The target was a winged helix-turn-helix domain-containing protein from Bacteroidota: MKDEIGINAGLIWQHINLKGECSLKTLKKELKLNDAKTNLALGWLTREGKIGSFEKEGEQIYFLIF
The starting minibinder, which served as the first baseline, was: SREVERAFRELDAIARGSEDVELQFQRTLAQLVAALTPREKARMHEFLARDRDERRAALRRAADEGDYDPLRRFLERIRKLYAELQ

The two are predicted to dock like this:
């Protein structure tokens, strides 16, 4: 549901804002979200231009774009 | 505030010339913001939102044309804001 994606996107945004940058693995663990929910919310944030990413040691790392 | 100072030093270095300047500057800016207190974060977020188009144009000038002056001027503005919040 779009409301759930928006809520999870908000939680992810706030967590990255606190940490500066964060891996997919850490986001799932810290927010207790499964793969599907996490990636849908990251896709939402990416589409809105609110996060960028890069790969480090085989993991995707996300950071805020202001 | 040791982390803030490191982030500013990294931003200064990027603004003097960097490969992949858009990625490096945006990433390091996010680290700077993360190191701020909650009050400082709120004020910085407001400023960054208002300045978004100008900042992104500055990044493109650096990336596409090698003209880092607009990016350095932006960095001076966020240093000034940070100093005012102390």
């Amino acid at each position: 549901m779009k409301d759930e994606i928006g809520i999870n996107a908000g939680l992810i945004w706030q967590h990255i804002n606190l940490k500066g940058e964060c891996s997919l693995k850490t986001l799932k663990k810290e927010l207790k979200l499964n793969d599907a929910k996490t990636n849908l919310a990251l896709g939402w944030l990416t589409r809105e231009g609110k996060i960028g990413s890069f790969e480090k040691e085989g993991e995707q790392i996300y950071f805020l774009i202001f | 505030s040791r982390e803030v100072e490191r982030a500013f030093r990294e931003l200064d270095a990027i603004a003097r010339g960097s490969e992949d300047v858009e990625l490096q500057f945006q990433r390091t800016l996010a680290q700077l913001v993360a190191a701020l207190t909650p009050r400082e974060k709120a004020r910085m977020h407001e400023f960054l939102a208002r300045d978004r188009d100008e900042r992104r144009a500055a990044l493109r000038r650096a990336a596409d044309e090698g003209d880092y002056d607009p990016l350095r001027r932006f960095l001076e503005r966020i240093r000034k804001l940070y100093a005012e919040l102390q």
All structures and binding effects described here were computed from models, and none has been tested in the laboratory.

The first mutant carried the changes Q31R and A34V, both in binder helix 2. In the baseline, Q31 made only slight contact with target residues G20 and E21, and A34 lightly touched N17, L18, K19 and G20. Following Q31R and A34V, the complex with the target was predicted to be much more stable, and this mutant became the baseline. V34 now packed against G20, while R31 had no lasting contact. Valine's larger nonpolar side chain probably helped, although the two changes were not separated.

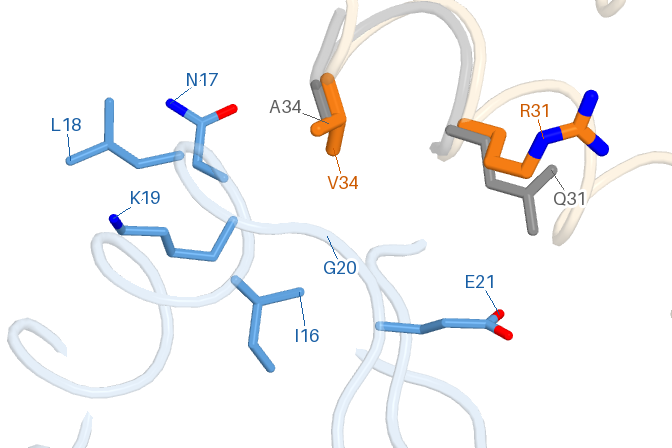
Close-up of Q31R and A34V near target residues N17, K19, G20 and E21, with the old side chains in gray, the new ones in orange and the target in blue. In every panel, a dashed line is a polar contact in that particular model; the text goes by what most predictions agree on, which may be fewer bonds.

The next mutant combined Q26F in helix 2 with H45Y in helix 3. Q26 had packed against target I65, and H45 against W13 and F66, with a hydrogen bond to N17. In comparison to the baseline, the binder carrying Q26F and H45Y showed a large predicted loss of affinity for the target, so the baseline stood. The model could not place this mutant reliably on the target, so no new contacts can be read. Two bulky aromatic rings may have been hard to fit, but that is only an inference.

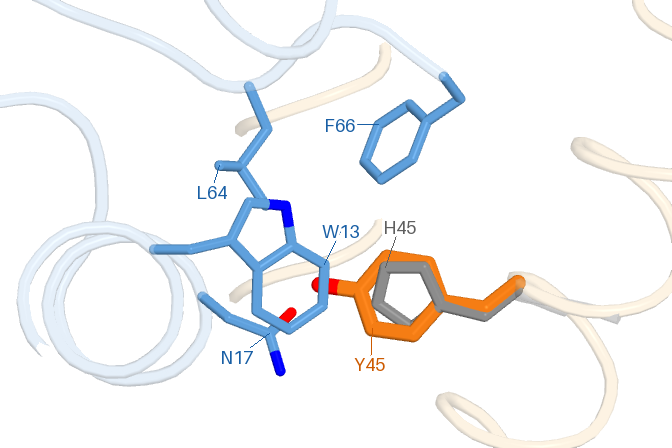
Close-up of H45Y near target residues W13, N17, L64 and F66, with the mutant laid onto the earlier design's pose.

K41R and R52H both altered helix 3. K41 had packed against target N17, and R52 had made slight contact with F66. After K41R and R52H, the binder was predicted to bind much more loosely, and the baseline was retained. R41 only grazed N17 and L18, while H52 touched F66 as lightly as R52 had. Arginine kept the positive charge of lysine, so charge alone was probably not enough at position 41.

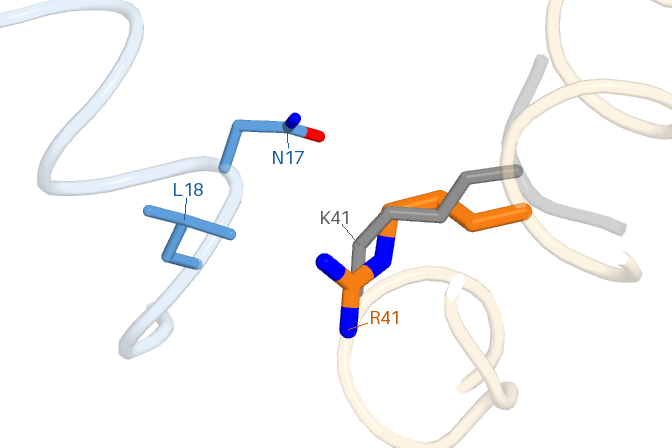
Close-up of K41R near target residues N17 and L18.

R27K in helix 2 was paired with H45M in helix 3. R27 had formed a salt bridge with target E21 and packed against F54 and F63; H45 had packed against W13 and F66 and hydrogen-bonded to N17. Following R27K and H45M, the complex with the target was predicted to be more stable, and this mutant became the new baseline. K27 kept its packing on F54 and F63, and M45 kept W13 and F66. The binder's R31 took over the salt bridge with E21, and K41 gained a hydrogen bond to N17, though some packing by L29, A30 and R55 was lost. Methionine, being nonpolar, probably suited the tryptophan and phenylalanine beside it.

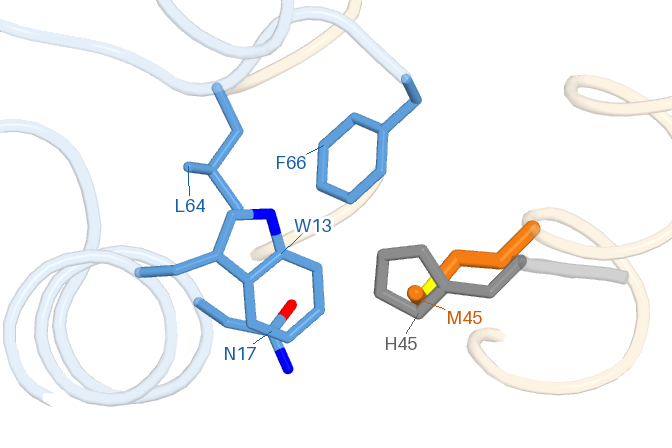
Close-up of H45M near target residues W13, N17, L64 and F66.

K41Y and L48Y placed two tyrosines in helix 3. K41 had hydrogen-bonded to both the side chain and the backbone of target N17, and L48 had packed against F66. In comparison to the baseline, the binder carrying K41Y and L48Y showed a large predicted loss of affinity for the target and was not carried forward. The binder adopted a different pose, in which Y41 hydrogen-bonded to W13 and to the backbone of the target's K50 and I65, and Y48 still packed against F66. The new contacts evidently did not compensate, perhaps because two larger side chains disturbed the original fit.

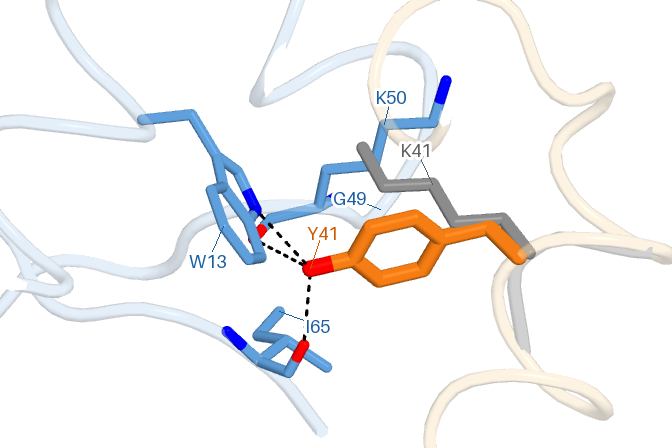
Close-up of K41Y near target residues W13, G49, K50 and I65, with the old binder laid onto the new pose.

V34I in helix 2 was tested with K41Q in helix 3. V34 had packed against target G20, and K41 had hydrogen-bonded to the side chain and backbone of N17. After V34I and K41Q, the binder was predicted to bind more loosely, and the baseline was unchanged. I34 packed against N17 and F66 instead of G20, and Q41 kept only the bond to the side chain of N17. The salt bridge from R31 to E21 also disappeared. Glutamine's lack of charge may have weakened position 41, but the larger side chain at 34 could equally have contributed.

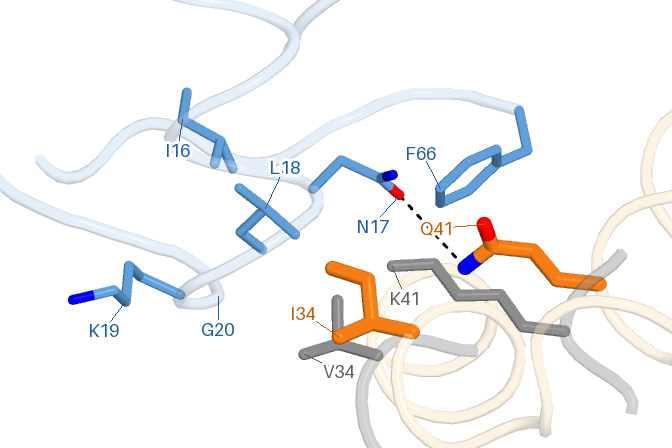
Close-up of V34I and K41Q near target residues N17, K19, G20 and F66.

L23Q and R31K both lay in helix 2. L23 had packed against target F54 and F63, and R31 had formed a salt bridge with E21. Following L23Q and R31K, the complex with the target was predicted to be much less stable, so the baseline stayed in place. Q23 packed only against F63, K31 barely reached E21, and the hydrogen bond from K41 to N17 was lost. A polar glutamine was probably a poor match for two phenylalanines.

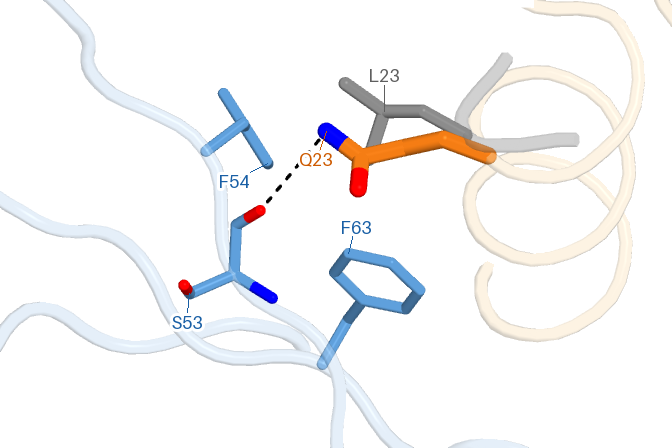
Close-up of L23Q near target residues S53, F54 and F63.

Q26L in helix 2 came with M45D in helix 3. Q26 had packed against target F63, and M45 against W13 and F66. In comparison to the baseline, the binder carrying Q26L and M45D showed a large predicted loss of affinity for the target and was set aside. L26 still packed against F63, whereas D45 retained only slight contact with F66. A charged aspartate was probably unfavorable beside the aromatic residues W13 and F66.

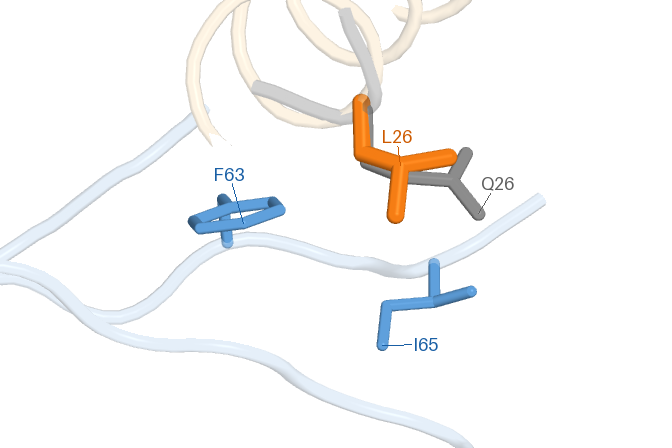
Close-up of Q26L near target residues F63 and I65.

L23M and A30R both changed helix 2. L23 had packed against target F54 and F63, and A30 against F63 and F66. After L23M and A30R, the binder was predicted to bind much more loosely, leaving the baseline as it was. M23 kept both phenylalanine contacts. R30 hydrogen-bonded to the backbone of N17 and packed against G20 and F66, but the whole pose shifted. The salt bridge to E21 passed from R31 to K27, and V34 lost G20. Arginine was probably too large for the place alanine had occupied.

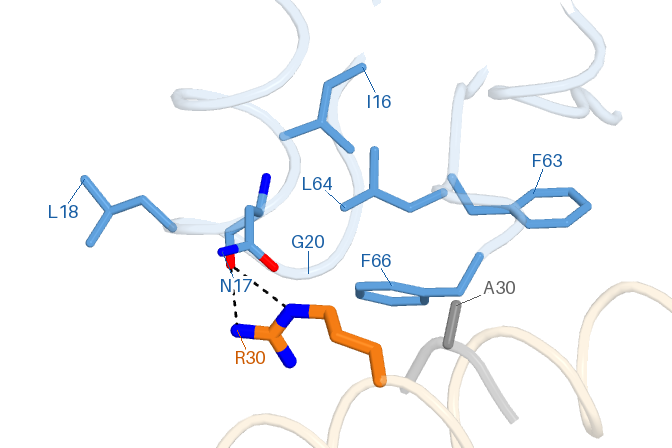
Close-up of A30R near target residues N17, G20, F63 and F66.

M45L and L48I exchanged nonpolar side chains in helix 3. M45 had packed against target W13 and F66, and L48 against F66. Following M45L and L48I, the complex with the target was predicted to be less stable, and the baseline was kept. L45 lost W13 but held F66, I48 also held F66, and Q26 gained packing on I65. The lost tryptophan contact may account for the result, which suggests that shape mattered here as well as polarity.

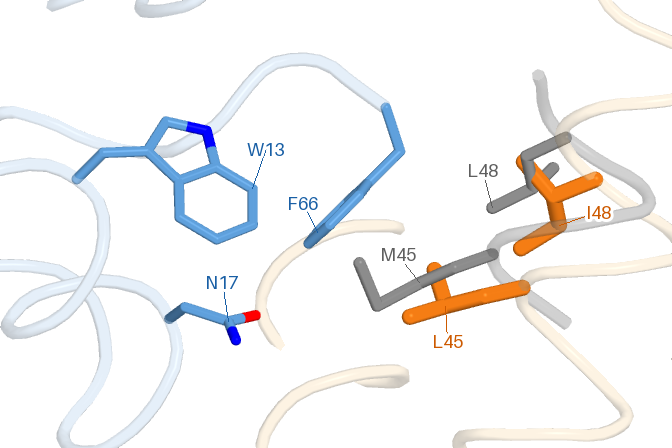
Close-up of M45L and L48I near target residues W13, N17 and F66.

L23A in helix 2 was joined to K41R in helix 3. L23 had packed against target F54 and F63, and K41 had hydrogen-bonded to the side chain and backbone of N17. In comparison to the baseline, the binder carrying L23A and K41R showed a large predicted loss of affinity for the target, and the baseline remained. No reliable placement emerged, so the new contacts are unknown. Alanine probably offered too little nonpolar surface to the two phenylalanines.

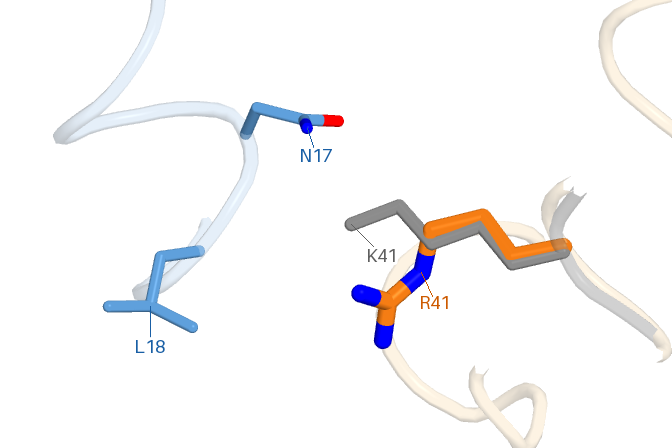
Close-up of K41R near target residues N17 and L18, with the mutant laid onto the earlier design's pose.

K27R and V34N were both in helix 2. K27 had packed against target F54 and F63, and V34 against G20. After K27R and V34N, the binder was predicted to bind more loosely, and the baseline was not replaced. R27 kept its packing and formed a salt bridge with E21, but R31 lost its own. N34 hydrogen-bonded to the backbone of N17 in place of packing on G20. The salt bridge had thus only changed hands, and polar asparagine was probably a weaker match than valine.

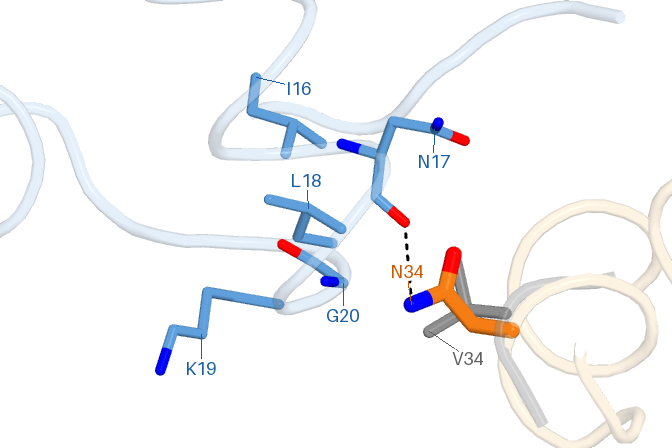
Close-up of V34N near target residues N17, L18, K19 and G20.

E10R in helix 1 was combined with R56N in helix 3. E10 had no lasting contact with the target, and R56 only brushed G49. Following E10R and R56N, the complex with the target was predicted to be more stable, and this mutant became the baseline. Neither R10 nor N56 made a lasting contact, although V34 gained packing on F66. The contacts do not clearly explain the gain.

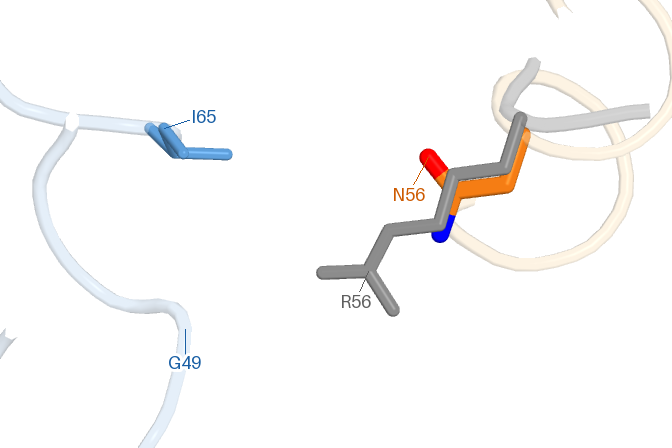
Close-up of R56N near target residues G49 and I65.

R52M and R55Y removed two arginines from helix 3. Each had hydrogen-bonded to the backbone of target F66. In comparison to the baseline, the binder carrying R52M and R55Y showed a large predicted loss of affinity for the target and was not adopted. The model gave no dependable pose, so the replacements' contacts cannot be described. Methionine could not have replaced the hydrogen bond from R52, which may be part of the reason.

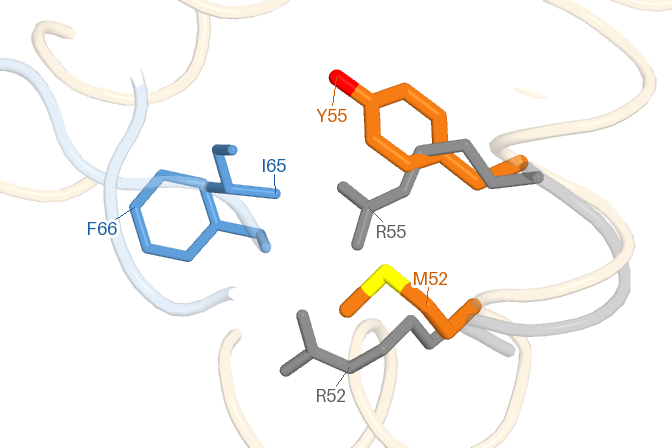
Close-up of R52M and R55Y near target residues I65 and F66.

R31N in helix 2 was paired with K41T in helix 3. R31 had formed a salt bridge with target E21, and K41 had hydrogen-bonded to the side chain and backbone of N17. After R31N and K41T, the binder was predicted to bind much more loosely, and the baseline held. N31 made only slight contact with E21, T41 had no lasting contact, and V34 lost F66. Both new side chains were shorter and uncharged, which probably cost the two polar anchors.

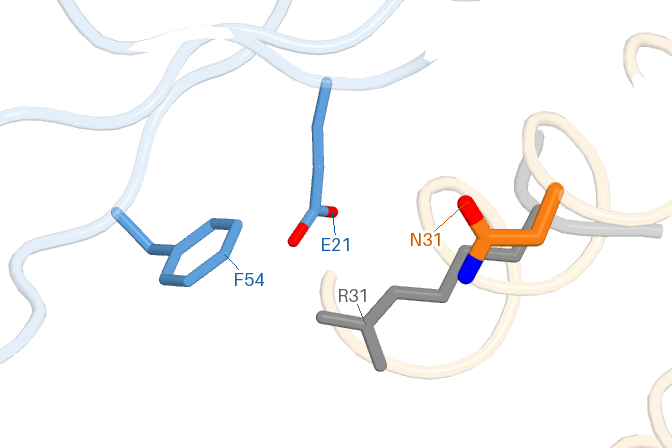
Close-up of R31N near target residues E21 and F54.

V33L in helix 2 accompanied R55F in helix 3. V33 had packed against target F66, and R55 had hydrogen-bonded to its backbone. Following V33L and R55F, the complex with the target was predicted to be much less stable, and the baseline was unchanged. L33 and F55 both packed against F66, and Q26 gained a hydrogen bond to its backbone, but L23, A30 and V34 each lost packing. Phenylalanine could not replace the hydrogen bond from R55, a likely contributor.

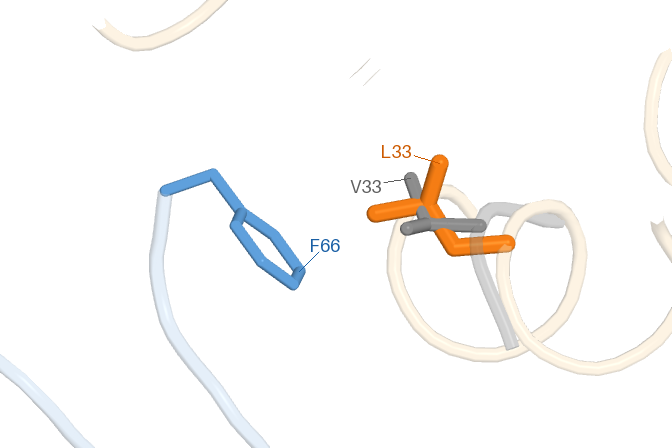
Close-up of V33L near target residue F66.

The best design overall was the mutant that added E10R and R56N to Q31R, A34V, R27K and H45M, with a large predicted gain over the starting binder: SREVERAFRRLDAIARGSEDVELQFQKTLARLVVALTPREKARMMEFLARDRDERNAALRRAADEGDYDPLRRFLERIRKLYAELQ

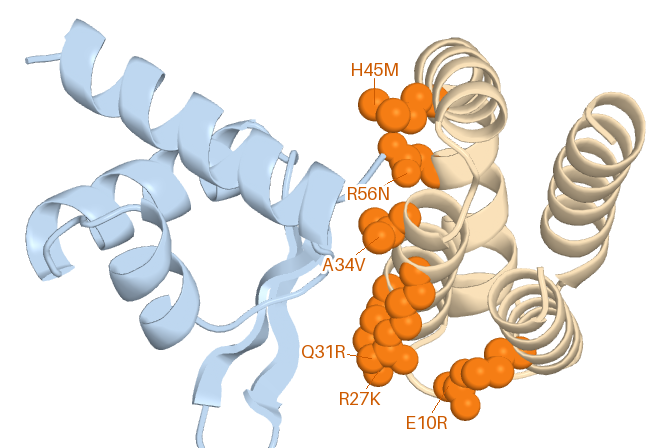
The whole final complex, with the target in pale blue, the binder in pale orange and the side chains that differ from the start shown as orange spheres.

For this target, the predictions favored a nonpolar face on the binder set against F54, F63 and F66, with polar anchors around it. In helix 2, L23 and K27 covered F54 and F63, while A30, V33 and V34 lay against F66 and its neighbors. Leucine was favored at 23 over glutamine, alanine and methionine, small alanine at 30 over arginine, and valine at 34 over alanine, isoleucine and asparagine. In helix 3, methionine at 45 spanned W13 and F66, where aspartate, tyrosine and leucine all appeared in weaker mutants, and L48 added packing on F66.

The anchors were R31 to E21, K41 to N17, and R52 and R55 to the backbone of F66. No replacement tried at K41 was favored, including arginine, and neither lysine nor asparagine was favored at 31. The predictions advised against polar or charged residues facing the phenylalanines, extra bulk where the fit was close, and loss of the arginines near F66. Because every mutant carried two changes, these single-position preferences remain tentative, and the benefit of E10R and R56N remains unexplained.